# Side-chain replacements in an antibody Fv against a polyketide cyclase

The target was a polyketide cyclase from Mycobacteriales: MTGPARSAREVVELYNLVVWNECNLELAGELLADNVIRHEVGATHTLTNAQAVQRVADVWRLFDSLHLALRVVIAGQDGEHVAIVYDSTMTTGDGQQTNVASIEVFRVVAGRITEVWNCGYQQGVWN

The starting heavy and light variable domains, each numbered sequentially: VH: QVQLVQSGAEVKKPGASVKVSCKAFGYSFTFNLIHWVRQAPGQGLEWVGWISGYSGKTNYAQKFQGRVTMTRDTSISTAYMELSRLRSDDTAVYYCARSPFLELGSIIWGQGTMVTVSS VL: DIQMTQSPSSVSASVGDRVTIACRASESSWALVNWYQQRPGKAPQLLIYAESALKSGVPSRFSGSGSGTDFTLTINSLQPEDFATYYCQQDGLLQWTFGGGTKLEIK

The predicted pose of the binder on its target:
């Protein structure tokens, strides 16, 4: 029943590599806080847990497959902030691929994501 | 600079079909949704649906289910909207608009195509 | 499923006035809310995206605010070029929904 609480790094890795890569909405509900603040350049949005989960579902409806790769993961010494450098490959049934790359910072409190900062997306992959 | 250029005005009789084109310049369709929006004279904006330039998947407003077909040709960066069994109340300007996935503030619109349905 | 109710449907104002246009969503969602200006015979032009972010090149007299279900567009110190029709839009990933529009006329 009890084990150690998930670290901030573990939460962010599961959110990206399992929730997003497998469209695991049940796990999304566990890893996202009751309210999640998304910080984008020029705008801030507060989503309920259900809304943040629905966002994952809606994005997955646009693609035949989606695979996110974490290139760098940096856990902050405060135990709450995690930065990732990642790219994502999306495909269609016709075999065409497209990619986006970004950097995001997550805040994790009590094993759940409470905030995300994103500076935008670039087409391509990191190299 | 990305631009959307639409086909020219059409005059149709009730019962016919119309196919409007929307060609993108300076951009690939593979990571965009192309929305179609119409505006009857003196009226507001009405969403018709979208097609993914990426996958070819479509989503239509319930009002247009069964009468609208959206397609795309990635080799010439062009999306199409075909509306069948035209009625006089389909008279409107039809716009395409590009919504890049994950790029906030980057929605751009075509110039519009007037479709007139009259006897 | 989501309806956007925009008010007022028209407003008459003078150059220099402050005008506020309201938009209400029938339910809250993760979708963004944008604002457009449309001049007669022209395509809509994006003014404000994601509730409050100004599109590049839009004068600072335009501002947007709101969250949840209630959103506003404010024009401070109206200029002659601001007389047009304004639309709010819920920009959901799977669908768009427009408000009914607000025609801003010179008095």
């Amino acid at each position: 029943m009890t084990g150690p609480a998930r670290s901030a790094r573990e939460v962010v890795e599961l959110y990206n590599l399992v929730v997003w890569n497998e469209c695991n909405l049940e796990l999304a509900g566990e890893l996202l806080a009751d309210n999640v603040i998304r910080h984008e350049v020029g705008a801030t949005h507060t989503l309920t847990n259900a809304q943040a989960v629905q966002r994952v579902a809606d994005v997955w409806r646009l693609f035949d497959s989606l695979h996110l790769a974490l290139r760098v993961v940096i856990a902050g010494q405060d135990g709450e902030h995690v930065a990732i450098v990642y790219d994502s490959t999306m495909t269609t049934g016709d075999g065409q691929q497209t990619n986006v790359a970004s950097i995001e910072v997550f805040r994790v409190v009590a094993g759940r994501i409470t905030e995300v900062w994103n500076c935008g997306y670039q087409q391509g992959v990191w190299n | 600079q990305v631009q959307l250029v639409q086909s020219g005005a059409e005059v149709k009789k009730p019962g016919a079909s119309v196919k409007v084109s929307c060609k993108a310049f300076g951009y690939s369709f593979t990571f965009n949704l192309i929305h179609w929006v119409r505006q009857a004279p003196g009226q507001g904006l009405e969403w018709v649906g979208w097609i993914s330039g990426y996958s070819g998947k479509t989503n239509y407003a319930q009002k247009f289910q069964g009468r609208v077909t959206m397609t795309r040709d990635t080799s010439i960066s062009t999306a199409y909207m075909e509306l069948s069994r035209l009625r006089s109340d389909d008279t409107a300007v039809y716009y395409c608009a590009r919504s890049p996935f994950l790029e906030l503030g980057s929605i751009i619109w075509g110039q519009g195509t007037m479709v007139t349905v009259s006897s | 499923d989501i309806q956007m109710t925009q008010s007022p449907s028209s407003v008459s104002a003078s150059v220099g006035d402050r005008v506020t246009i309201a938009c209400r969503a029938s339910e809250s969602s993760w979708a963004l809310v944008n604002w457009y200006q449309q001049r007669p015979g022209k395509a809509p032009q994006l003014l404000i995206y994601a509730e409050s972010a100004l599109k590049s090149g839009v004068p600072s007299r335009f501002s947007g605010s709101g969250s949840g279900t209630d959103f506003t567009l404010t024009i401070n110190s109206l200029q002659p070029e601001d007389f047009a029709t304004y639309y709010c839009q819920q920009d959901g990933l799977l669908q768009w929904t427009f408000g009914g529009g607000t025609k801003l006329e010179i008095k």

All structures and binding outcomes here were predicted from modeled complexes, and none was measured.

## Step 1: serine in place of heavy Tyr54, leucine in place of heavy Phe101, glutamine in place of light Ser29

In the starting design, which served as the first reference, heavy Tyr54 rested against target Phe63, Thr92 and Thr98 and hydrogen-bonded to the Met90 backbone. Heavy Phe101 met target Val59, Leu62 and Phe63, while light Ser29 grazed target Gln51.

The triple replacement ranked lower and could not be placed reliably on the target. Removing two aromatic rings may have left a hydrophobic patch poorly covered, but no single replacement could be blamed.

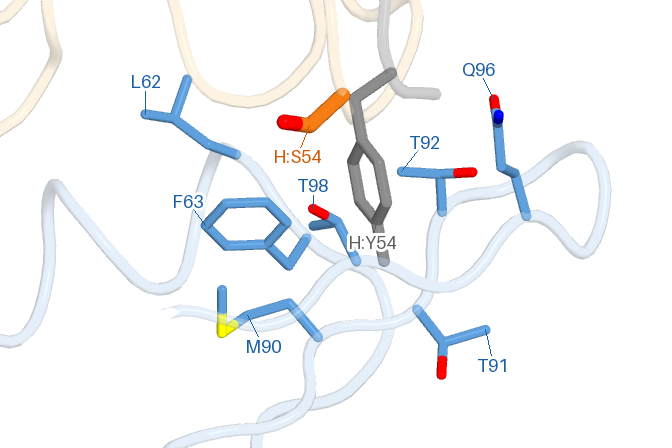
Serine in place of heavy Tyr54 near target Phe63, Met90, Thr92 and Thr98, with the old side chain gray, the new one orange and target residues blue. The close-ups each come from a single predicted structure, whose polar contacts are dashed; the discussion ignores those that don't recur across predictions.

## Step 2: tyrosine in place of light Ala50

Light Ala50, in CDR-L2, made only faint contact with target Ala43 and His45. Tyrosine there brought a predicted loss. Its pose was uncertain, though a large ring plausibly needed more room than this target strand allowed.

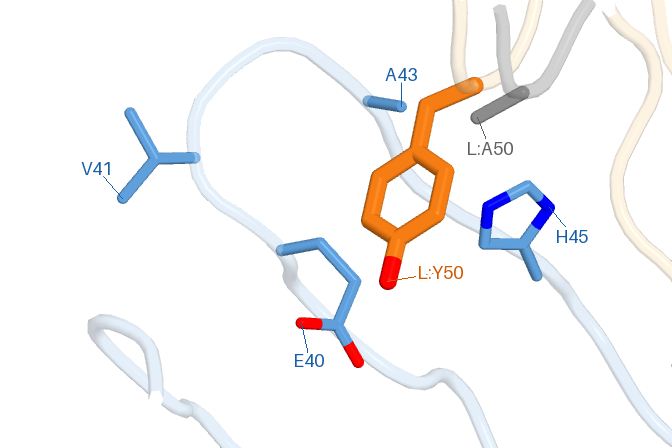
Tyrosine in place of light Ala50, with target Glu40, Val41, Ala43 and His45.

## Step 3: leucine in place of light Ala50

The same alanine, at the edge of target Ala43 and His45, next became leucine. This was a far poorer predicted binder than the reference, again without a dependable pose. Both results suggested a preference for a small residue, although size alone did not explain why leucine fared worse than tyrosine.

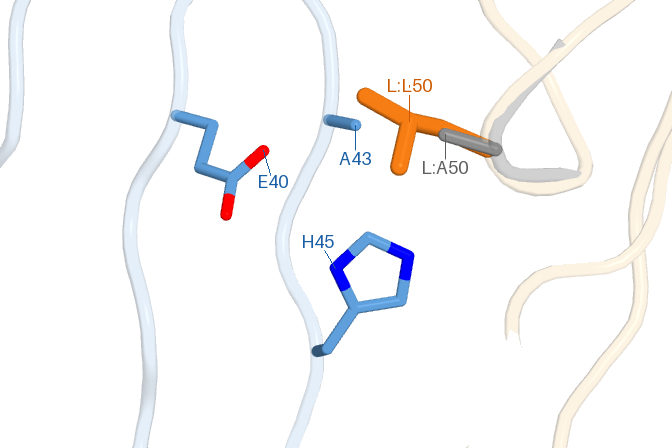
Leucine in place of light Ala50, overlaid on the reference pose beside target Glu40, Ala43 and His45.

## Step 4: asparagine in place of heavy Lys57

Heavy Lys57, in CDR-H2, formed a salt bridge with target Asp64. With asparagine there, the design ranked far lower. The new contacts could not be established, but a shorter, neutral side chain probably lacked both the reach and the charge that suited this acidic loop residue.

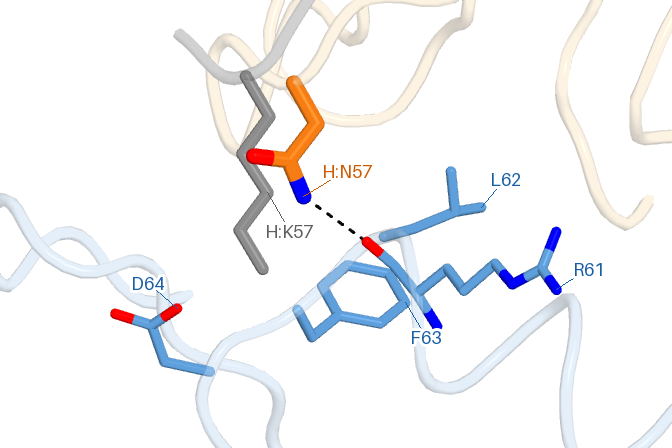
Asparagine in place of heavy Lys57, with target Arg61, Leu62, Phe63 and Asp64.

## Step 5: threonine in place of light Ala50, phenylalanine in place of light Leu93, tryptophan in place of light Leu94

Two CDR-L3 leucines lay along a target helix, light Leu93 against its Asp58, Val59 and Leu62, and light Leu94 against its Asp58 and Arg61. Both became aromatic, while light Ala50, near target Ala43 and His45, became threonine.

A large predicted loss followed, and the modeling gave no trustworthy arrangement. All three side chains had grown, so crowding was a possible cause, but their effects could not be separated.

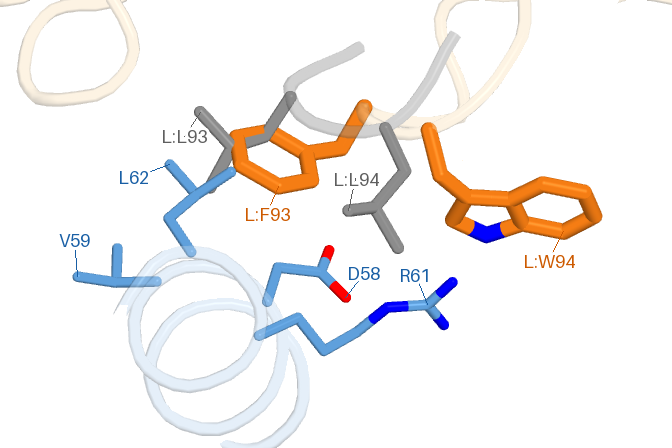
Phenylalanine in place of light Leu93 and tryptophan in place of light Leu94, with target Asp58, Val59, Arg61 and Leu62.

## Step 6: tyrosine in place of light Leu94

This time light Leu94, the neighbor of target Asp58 and Arg61, was replaced alone. The tyrosine variant ranked far below the reference, and its position on the target was unresolved. A rigid ring may have fitted the helix surface less well than the branched leucine.

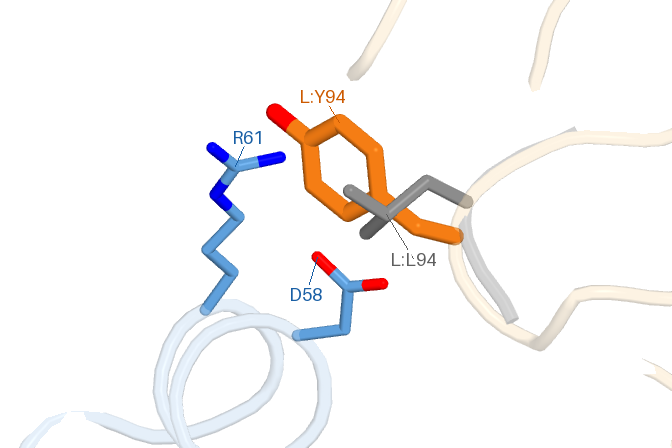
Tyrosine in place of light Leu94, with target Asp58 and Arg61.

## Step 7: aspartate in place of light Leu94

Aspartate put a negative charge where light Leu94 had touched target Asp58 and Arg61. The result was a much poorer predicted binder, with no reliable geometry to inspect. Repulsion from target Asp58 or lost packing may have outweighed any attraction to Arg61. Together with step 6, this suggested that leucine's shape and nonpolar surface mattered even beside charged residues.

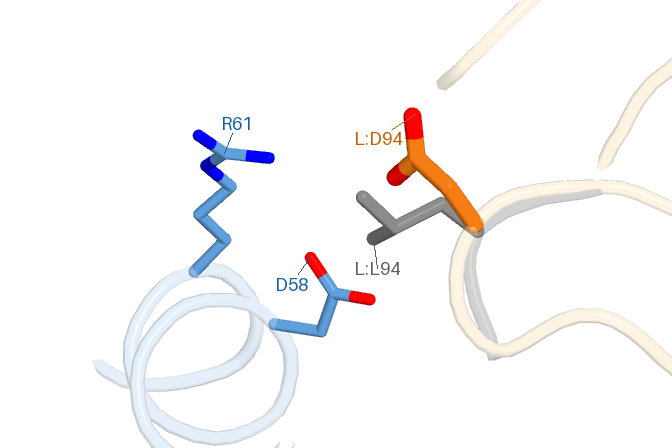
Aspartate in place of light Leu94, overlaid on the reference pose beside target Asp58 and Arg61.

## Step 8: leucine in place of heavy Tyr54

Heavy Tyr54, in CDR-H2, contacted target Phe63, Thr92 and Thr98 and made a hydrogen bond to the Met90 backbone. Leucine there gave a predicted gain, and the variant became the reference.

Leucine kept only the contact with target Thr98, and heavy Phe101 lost its contact with target Phe63. The contacts therefore did not explain the gain, though a compact nonpolar residue may have sat more easily against these strands.

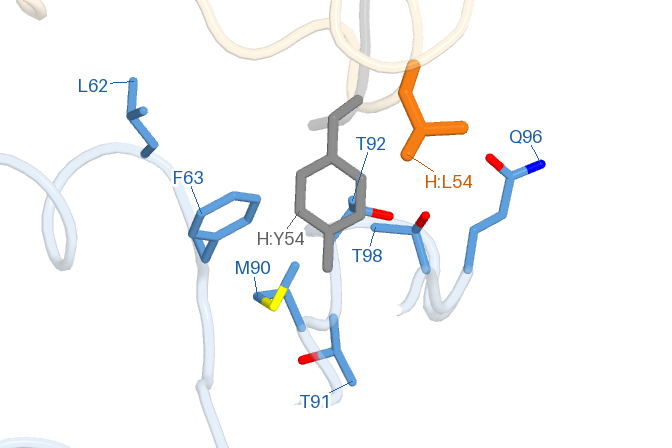
Leucine in place of heavy Tyr54, with target Phe63, Met90, Thr92 and Thr98.

## Step 9: proline in place of heavy Leu104

Heavy Leu104, in CDR-H3, only brushed target Glu40. Replacing it with proline left the ranking essentially unchanged, so the reference kept leucine.

Proline touched target Glu40 just as lightly. Heavy Phe31 gained contact with target Gln123 and heavy Phe101 with target Phe63, while heavy Lys57 lost a hydrogen bond to the target Arg61 backbone. These changes may have offset one another.

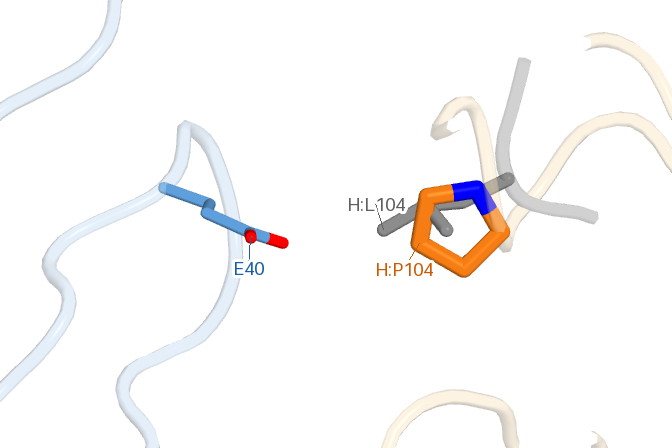
Proline in place of heavy Leu104, with target Glu40.

## Step 10: tyrosine in place of light Leu93

Light Leu93 lay against target Asp58, Val59 and Leu62. Tyrosine made the design a poorer predicted binder and was not kept.

The pose shifted, and of those target residues tyrosine reached only Asp58. Light Ser28 lost its hydrogen bond to target Gln51, and light Trp30 left target Leu47 and Arg55. New contacts, including backbone hydrogen bonds from heavy Leu102 to target Arg55 and Tyr121, apparently failed to make up for the lost nonpolar packing.

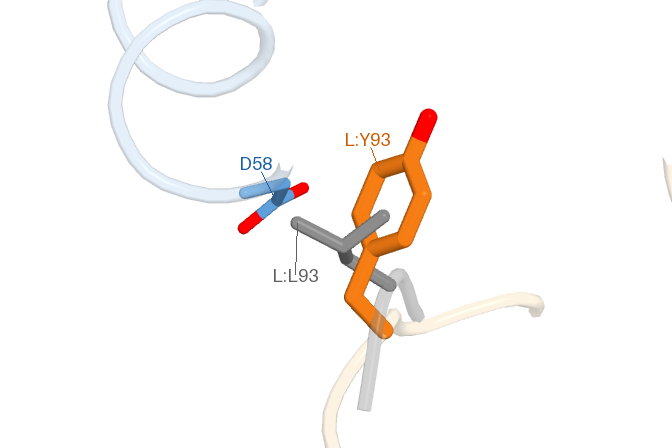
Tyrosine in place of light Leu93 beside target Asp58, with the old binder overlaid on the new pose.

## Step 11: phenylalanine in place of heavy Ser52

Heavy Ser52, in CDR-H2, had no consistent contact with the target. The phenylalanine variant ranked higher and became the reference, carrying heavy Leu54 with it.

The new ring settled against target Phe63, and heavy Phe101 regained its own contact with that residue. An aromatic side chain probably filled unused space and extended the hydrophobic cluster around this target loop.

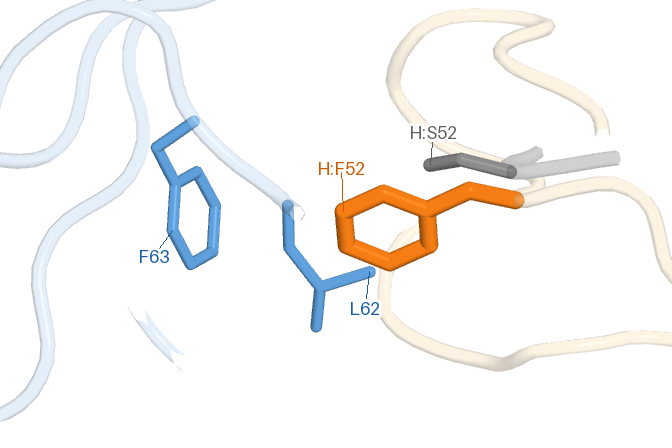
Phenylalanine in place of heavy Ser52, with target Leu62 and Phe63.

## Step 12: asparagine in place of light Trp30

Light Trp30, in CDR-L1, covered target Leu47, Gln54, Arg55 and Asp58 and hydrogen-bonded to the last of these. Asparagine produced a predicted gain and joined the reference.

In a shifted pose, it touched target Ala50 and Gln54. Heavy Leu102 gained a backbone hydrogen bond to target Arg55, heavy Glu103 met target Tyr121, and heavy Leu104 moved from target Glu40 to His45. Meanwhile, light Ser28 lost its hydrogen bond to target Gln51, and light Leu32 left target His45. Removing the bulky indole may have let CDR-H3 seat more favorably.

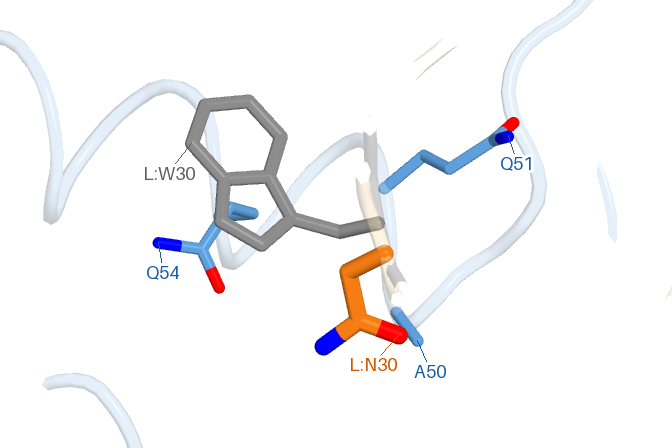
Asparagine in place of light Trp30 near target Ala50, Gln51 and Gln54, with the old binder overlaid on the new pose.

## Step 13: histidine in place of heavy Leu104

Heavy Leu104 now leaned against target His45. Histidine in its place caused a large predicted loss, leaving the reference as it was.

Histidine contacted target Glu40 and hydrogen-bonded to it, and the pose moved. CDR-L1 gained contacts with target Gln51 and Asp58 but left target Ala50, while CDR-H3 lost the links to target Arg55 and Tyr121 gained in step 12. The new polar pairing may have drawn the loop out of a better arrangement.

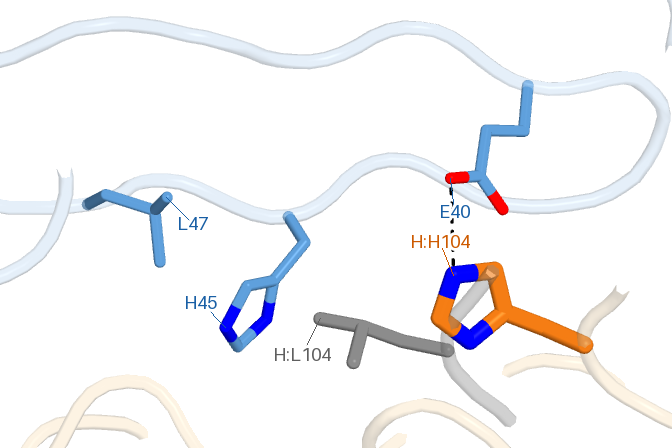
Histidine in place of heavy Leu104, with target Glu40, His45 and Leu47.

## Step 14: valine in place of heavy Thr30, methionine in place of heavy Phe31, histidine in place of heavy Pro100

In CDR-H1, heavy Thr30 skimmed target Gln123, and heavy Phe31 lay against target Thr98 and Val100. Heavy Pro100, in CDR-H3, made no lasting target contact. Together the replacements gave a better predicted binder, which became the reference.

Heavy Met31 rested against target Gln123, which heavy Val30 only grazed, and heavy His100 just reached target Tyr121. Heavy Ser28 gained a hydrogen bond to target Gln123, and heavy Leu54 added target Thr92 and Gln97. Light Ala31 lost a backbone hydrogen bond to target Gln51, and light Tyr49 left target His45. Closer heavy-chain engagement may have driven the gain, but no replacement could be credited alone.

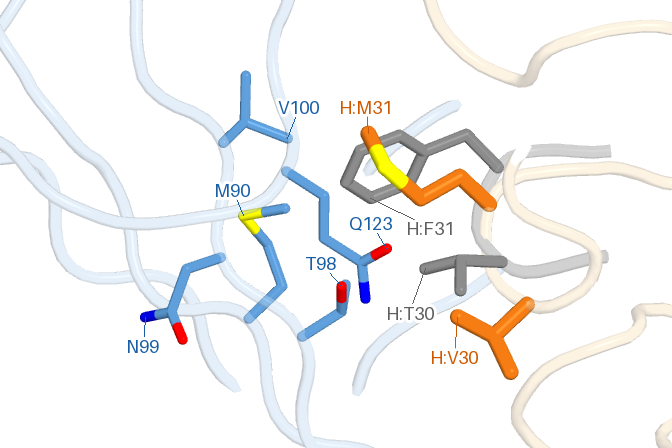
Methionine in place of heavy Phe31 and valine in place of heavy Thr30, with target Met90, Thr98, Val100 and Gln123.

## The replacements carried forward

The design from step 14 was the best overall and ranked far higher than the start, with a confidently predicted interface. It carried heavy Val30, Met31, Phe52, Leu54 and His100, plus light Asn30.

Its sequence was: VH: QVQLVQSGAEVKKPGASVKVSCKAFGYSFVMNLIHWVRQAPGQGLEWVGWIFGLSGKTNYAQKFQGRVTMTRDTSISTAYMELSRLRSDDTAVYYCARSHFLELGSIIWGQGTMVTVSS VL: DIQMTQSPSSVSASVGDRVTIACRASESSNALVNWYQQRPGKAPQLLIYAESALKSGVPSRFSGSGSGTDFTLTINSLQPEDFATYYCQQDGLLQWTFGGGTKLEIK

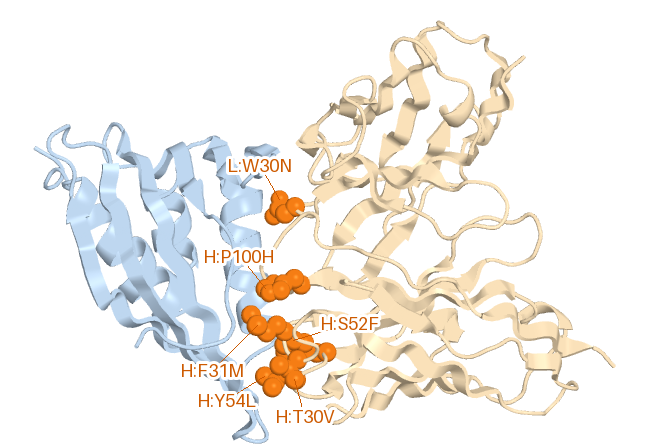
The whole final complex, with the target pale blue, the binder pale orange and side chains that differ from the start as orange spheres.

## What the predictions favored

The predictions favored nonpolar cover for target Val59, Leu62 and Phe63, shared among aromatic heavy Trp50, Phe52 and Phe101 and aliphatic light Leu93. Beside target Thr92 and Thr98, leucine was preferred to tyrosine at heavy 54. A long, positive lysine suited heavy 57, where it paired with target Asp64 at the start and the Arg61 backbone at the end.

Around that core, the favored design had a small polar residue at light 30, with CDR-H3 reaching target His45, Arg55 and Tyr121. Heavy Val30, Met31 and His100 were favored as a set, with CDR-H1 engaging target Gln123.

The predictions argued against bulk at light 50, tyrosine at light 93 or 94, aspartate at light 94, asparagine at heavy 57 and histidine at heavy 104, where proline had earlier been tolerated. Overall, they seemed to reward side chains that let neighboring loops fit the target, even when those side chains made fewer contacts of their own.